Q: What is the target, and where does the binder sit on it?

A: It is a STAS domain-containing protein from Edaphobacter, possibly just one domain of it. The binder, a nanobody, sits on a patch of loops and helices. All structures and outcomes here are model predictions, untested by experiment.

Q: Here is the target sequence: MSFRIERLVSEENAIVFIVCGRLDSECLNTLKELIEAEDAKIVLDLSEVTLAGREAATSLAGGDFKGIELRNCPAFLRGWIDTEQERITP

And here is the starting nanobody: QVQLVESGGGSVQAGGSLRLSCAASGSTSSILTAGWFRQAPGKEREGVAALNIPLGTTYYADSVKGRFTVSLDNAKNTVYLQMNSLKPEDTALYYCAAVEFVLLDPLDPRLYSYWGQGTQVTVSA

Co-folded model of the target and the binder:
Amino acid sequence: MSFRIERLVSEENAIVFIVCGRLDSECLNTLKELIEAEDAKIVLDLSEVTLAGREAATSLAGGDFKGIELRNCPAFLRGWIDTEQERITP
Amino acid sequence: QVQLVESGGGSVQAGGSLRLSCAASGSTSSILTAGWFRQAPGKEREGVAALNIPLGTTYYADSVKGRFTVSLDNAKNTVYLQMNSLKPEDTALYYCAAVEFVLLDPLDPRLYSYWGQGTQVTVSA
């Protein structure tokens, strides 16, 4: 198993998905499906991500996950996402 | 598929310098992290230096920090390891490795997919 996604309901009634392990294309596709099934505000918690593929930066910066709050993004990935966000929204 | 070929190994006296090269070919644009690893006889393979390619961030084992420098020449698809102030303890078979992910722990050899055959570095007292 390359990844695990945990679902929690926050104090604000937002749905928090905690992503653990590999943030690869399969994980991103699974997240997309889980998010589409929810009728609530979504937060992605990236604190347990240990590696990420190329699509992670582009998808999280403004692709299929546009407008979704990212929480606790590790440094090794944060800068890449920020660079992609600046490229999309100059 | 990515192929990696190391060069630049050899014998040198303590205090000397060597520069290792790792030429990459194939689907090299897919590579996001490159690293240098080493293995001495009877010991486990250990991370020496690594480079997060999208961000340009470098990582070093404590034992080599300040003495070794990893760098990338994108035009040549080549990763370098400049080794200065070499010690007998640096004697090992040095491997270049690469992977299609950015990593939380880029000095962990278990996370790498592509490996070269290795180049020997021998440092005499």

Would the L32Q, E100Y mutant outcompete this starting design?

A: No, it is predicted to lose badly. Binder L32 in CDR1 rests against target R54 and W80, while E100 in CDR3 grazes target A52 and G53. The mutant has no reliable placement, and neither change can be blamed alone.

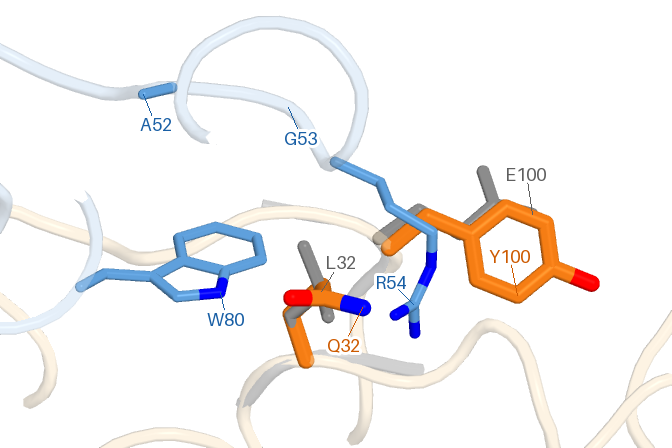
L32Q and E100Y laid onto the earlier pose, with old side chains gray, new ones orange and target A52, G53, R54 and W80 blue. The close-ups each come from a single predicted structure, whose polar contacts are dashed; the discussion ignores those that don't recur across predictions.

Q: Does S30D with L103F give the target a stronger partner than the running best?

A: No, a much weaker one in the model. Binder S30 only brushes target R54, and L103 lies against target L51. With both changed, no convincing binding mode emerges.

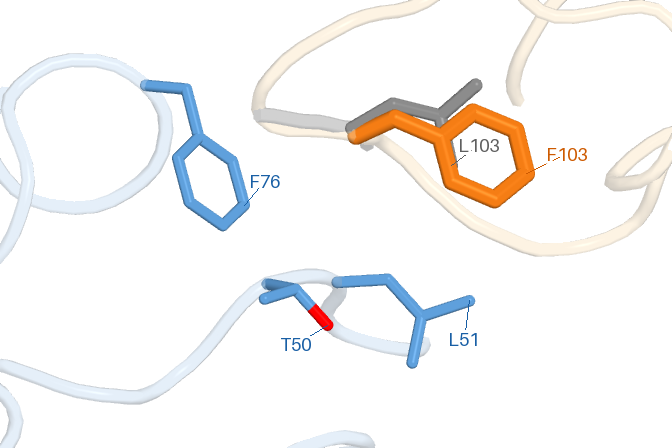
L103F beside target T50, L51 and F76.

Q: Would L104R with S113D hurt how the binder sticks?

A: No, it is predicted to help greatly, and both changes enter the running best. Like leucine, R104 lies against target T50 and F76 and shares a backbone hydrogen bond with T50. It adds hydrogen bonds to the target backbone at S47 and V49, plausibly because arginine's long side chain can reach carbonyl oxygens. Binder position 113 has no stable contact either way, so arginine is the likelier contributor, though it is not isolated.

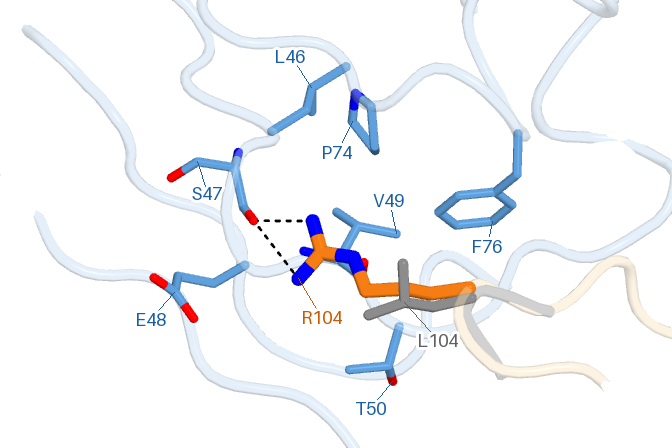
L104R with target S47, V49, T50 and F76.

Q: Suppose someone swaps in S30Y and R104D. Is that an upgrade?

A: No, a large predicted downgrade. Y30 leans more fully on target R54, but D104 loses the bonds to target S47 and V49, while keeping the T50 and F76 contacts. Aspartate is short, and its charged side chain cannot donate hydrogen bonds.

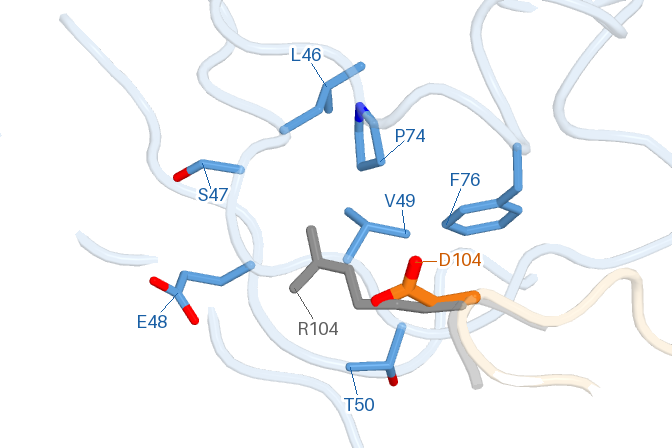
R104D with target S47, V49, T50 and F76.

Q: Would the E100D, V102P mutant outcompete the running best?

A: No, it is expected to fall far behind, with no dependable pose. Binder E100 only skims target G53, but V102 pairs with the backbone of target A52 and nestles against F76 and W80. Proline lacks an amide hydrogen and constrains the loop, which may disrupt that arrangement.

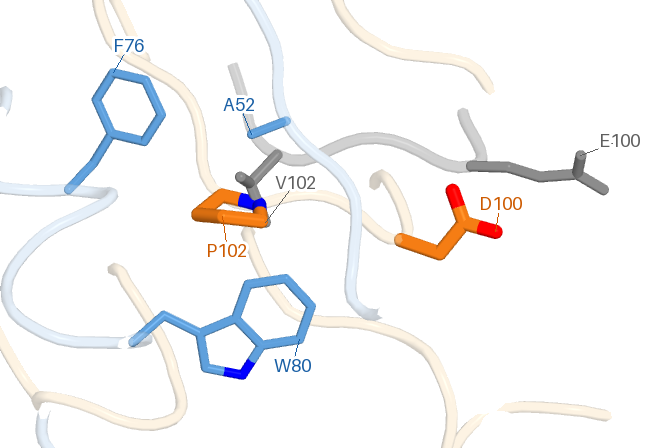
V102P and E100D near target A52, F76 and W80.

Q: Do S29Q and V102Y make a stronger partner?

A: No, a far weaker one by prediction, and its placement is uncertain. Binder S29 has a backbone hydrogen bond to target R54 at stake, and tyrosine may be too large for valine's place beside target F76 and W80.

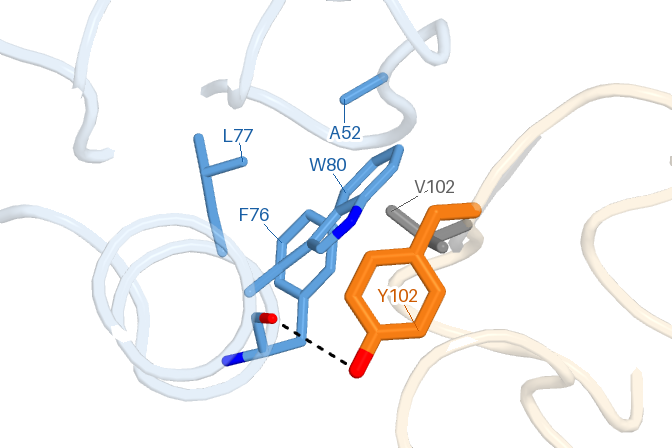
V102Y among target A52, F76, L77 and W80.

Q: Would V102M with L103Y hurt binding?

A: Yes, it is predicted to hurt severely. Both side chains lengthen where the binder meets target L51, A52, F76 and W80. Crowding is possible, but there is no trustworthy pose to show it.

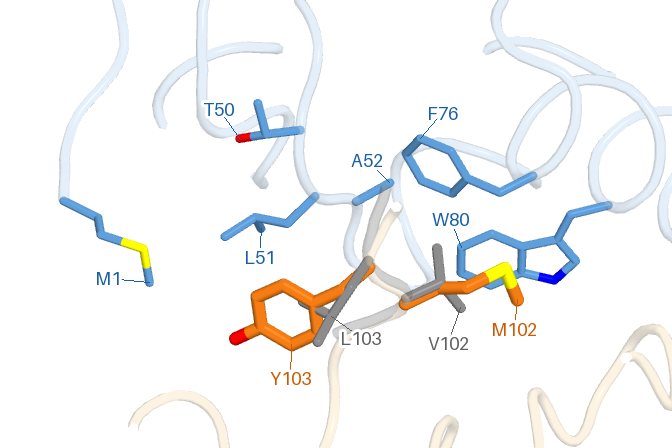
V102M and L103Y near target L51, A52, F76 and W80.

Q: Suppose S30D and F101L go in. Is that an upgrade?

A: No, a computed downgrade. Binder F101 covers target R22, L51, A52 and G53, and the smaller leucine keeps all but G53. Binder R104 also loses its bonds to target S47 and V49, while D30, like serine, hardly meets target R54. Either change could be responsible.

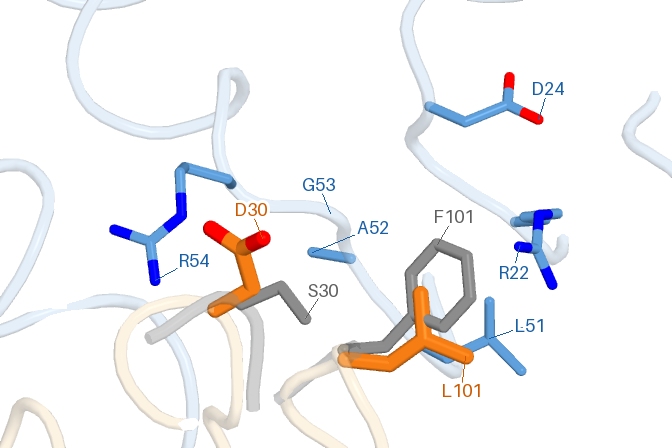
F101L and S30D with target R22, L51, A52, G53 and R54.

Q: Would the F101G, L103F mutant beat the running best?

A: No, it is predicted to lose heavily, without settling into a clear pose. Glycine removes the ring that lies against target R22 and L51 and may loosen the loop, while F103 adds bulk nearby.

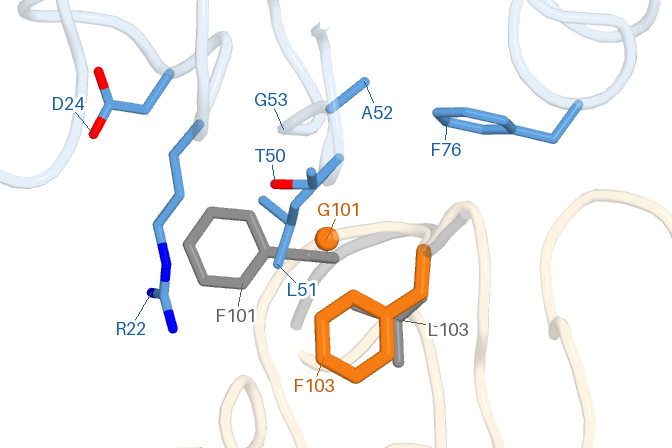
F101G and L103F with target R22, T50, L51, A52 and G53.

Q: Does S30Y alone give the target a stronger partner?

A: No, a roughly equivalent one in the model, so it is not kept. Here tyrosine, like serine, just brushes target R54. That points to R104D as the cause of the earlier loss with S30Y.

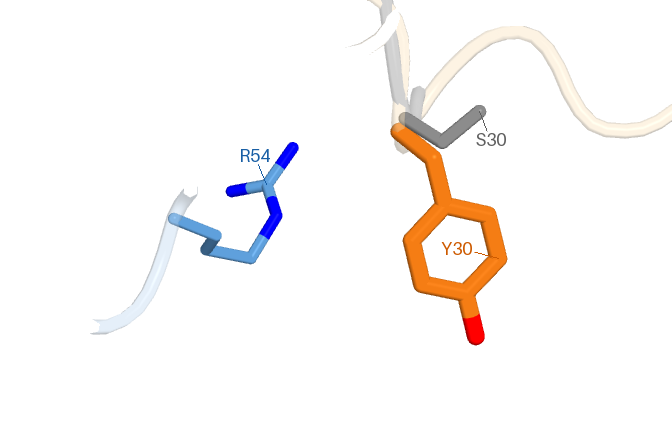
S30Y beside target R54.

Q: Would S29R hurt how the binder sticks?

A: Yes, predicted binding drops sharply. The backbone hydrogen bond to target R54 gives way to a glancing contact, although binder L32 gains contact with target G53. Repulsion between the two arginines may contribute.

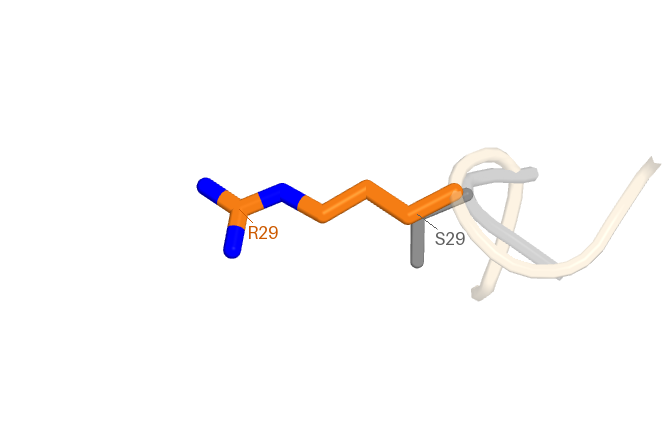
S29R, with no target residue close enough to be drawn.

Q: Would swapping in R104P be an upgrade?

A: No, a steep predicted downgrade, with no credible pose. Proline cannot reproduce arginine's bonds to target S47 and V49, and it probably disturbs the backbone pairing with target T50, which leucine and aspartate both retain.

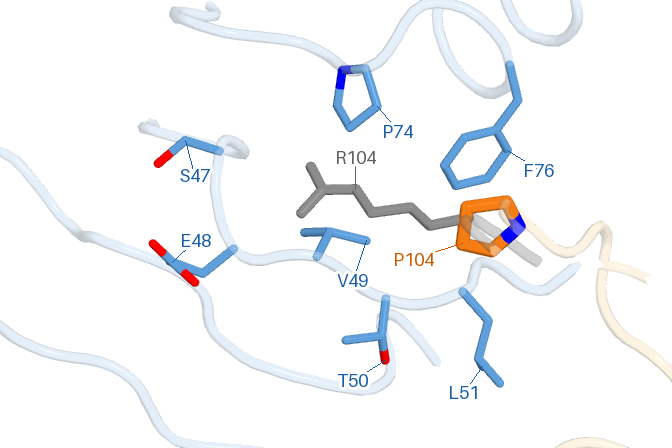
R104P with target S47, V49, T50 and F76.

Q: Would the S30R, L103T mutant outcompete the running best?

A: No, it is expected to lose by a wide margin. R30 gives up serine's faint contact with target R54, while T103 stays against target L51 and adds a hydrogen bond to the T50 backbone. These contacts do not explain so large a loss.

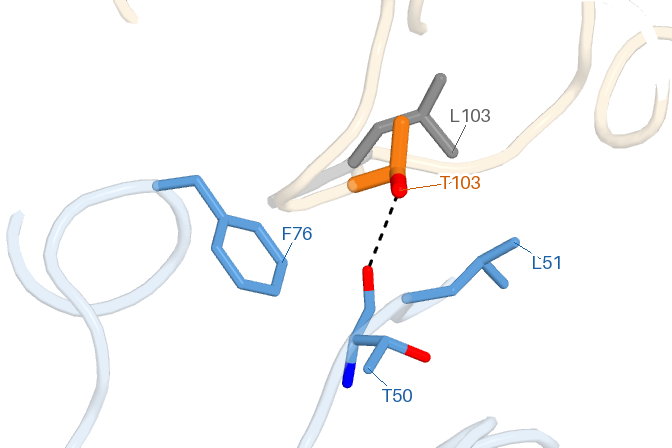
L103T beside target T50, L51 and F76.

Q: Do L32F and L103F make a stronger partner?

A: No, a much weaker one as modelled, and the binder shifts. F103 spreads across target V49 through A52, P74 and L77, pairing with the T50 backbone. But F32 keeps only target W80, losing R54, and binder P54 and L55 in CDR2 both leave W80. New contacts apparently do not offset the displacement.

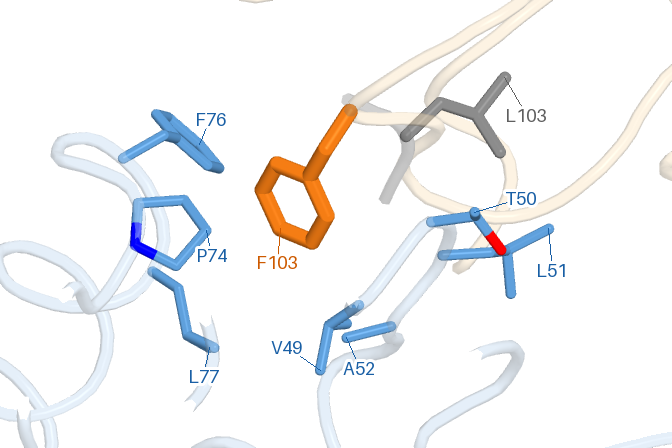
L103F among target V49, T50, L51, A52, P74 and L77.

Q: Would L103A hurt binding?

A: No, it is predicted to help, and it joins the running best. Alanine trades leucine's packing against target L51 for light touches on T50, L51 and F76. Meanwhile binder F101 reaches target D24, L111 meets target L51, and D113 forms a salt bridge with target R22, though L55 leaves target G79. The tiny side chain may let its neighbours settle closer.

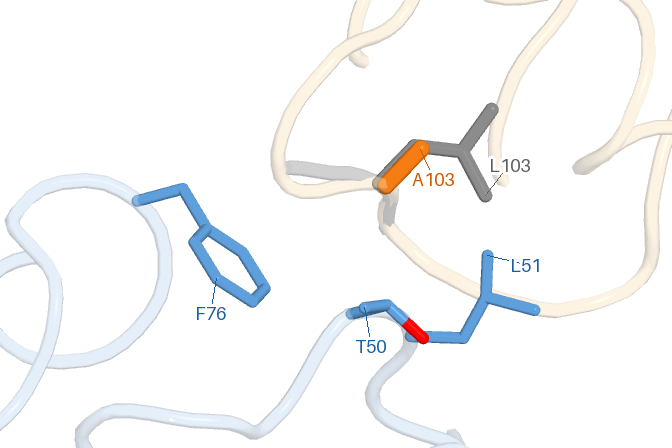
L103A beside target T50, L51 and F76.

Q: Suppose someone adds P54E and F101L. Is that an upgrade?

A: Yes, a predicted upgrade, and both changes carry forward. Binder E54 keeps proline's contact with target W80 and adds a salt bridge to target R54, despite the like charge of target E84 nearby. L101 holds target R22, L51 and A52 but drops D24 and G53. Binder V99 gains target L51, and L32 leaves target R54. The salt bridge is a plausible cause, but neither change is isolated.

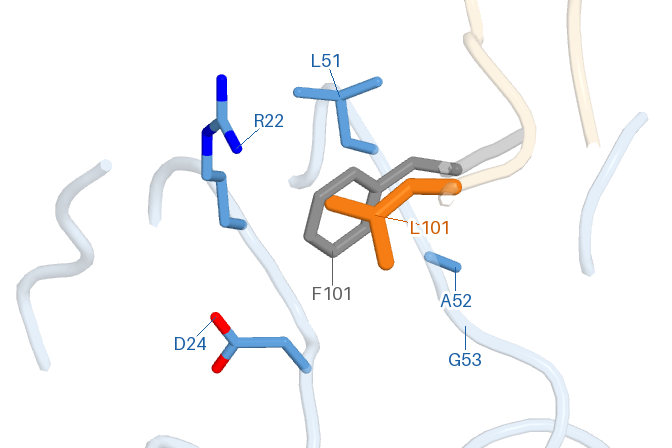
F101L with target R22, D24, L51, A52 and G53.

Q: Would the A103L mutant outcompete the running best?

A: No, it is predicted to lose badly and has no reliable pose. Alanine merely grazes target T50, L51 and F76. Leucine fits in earlier designs, so it may now conflict with the arrangement that puts binder V99 and L111 against target L51.

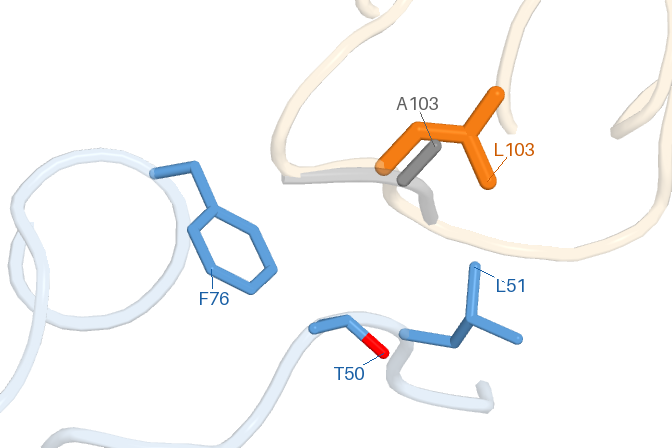
A103L beside target T50, L51 and F76.

Q: Which design is best overall?

A: The one carrying P54E, F101L, L103A, L104R and S113D. It has a confidently modelled interface and is predicted to bind far better than the start.

Its sequence is: QVQLVESGGGSVQAGGSLRLSCAASGSTSSILTAGWFRQAPGKEREGVAALNIELGTTYYADSVKGRFTVSLDNAKNTVYLQMNSLKPEDTALYYCAAVELVARDPLDPRLYDYWGQGTQVTVSA

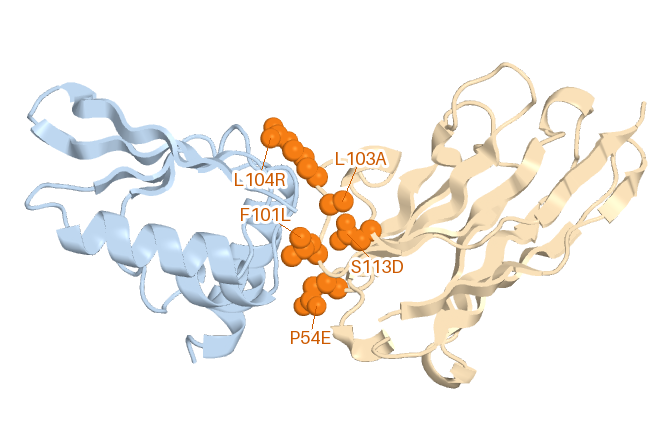
The final complex, with the target pale blue, the binder pale orange and side chains that differ from the start as orange spheres.

Q: What does this target want from a binder?

A: The predictions favor a CDR3 whose backbone pairs with target A52 and T50 through positions 102 and 104. They favor compact valine at 102 against target F76 and W80, alanine at 103, and arginine at 104 to reach the target backbone at S47 and V49. Hydrophobic side chains at binder 99, 101 and 111 gather around target L51, and binder L55 rests on target W80. Acidic residues at binder 54 and 113 meet target R54 and R22, respectively.

They disfavor arginine at binder 29, proline or aspartate at 104, and a return to leucine at 103. Aromatics at 103, glycine at 101, and proline or larger residues at 102 also look risky, though that evidence comes only from paired changes.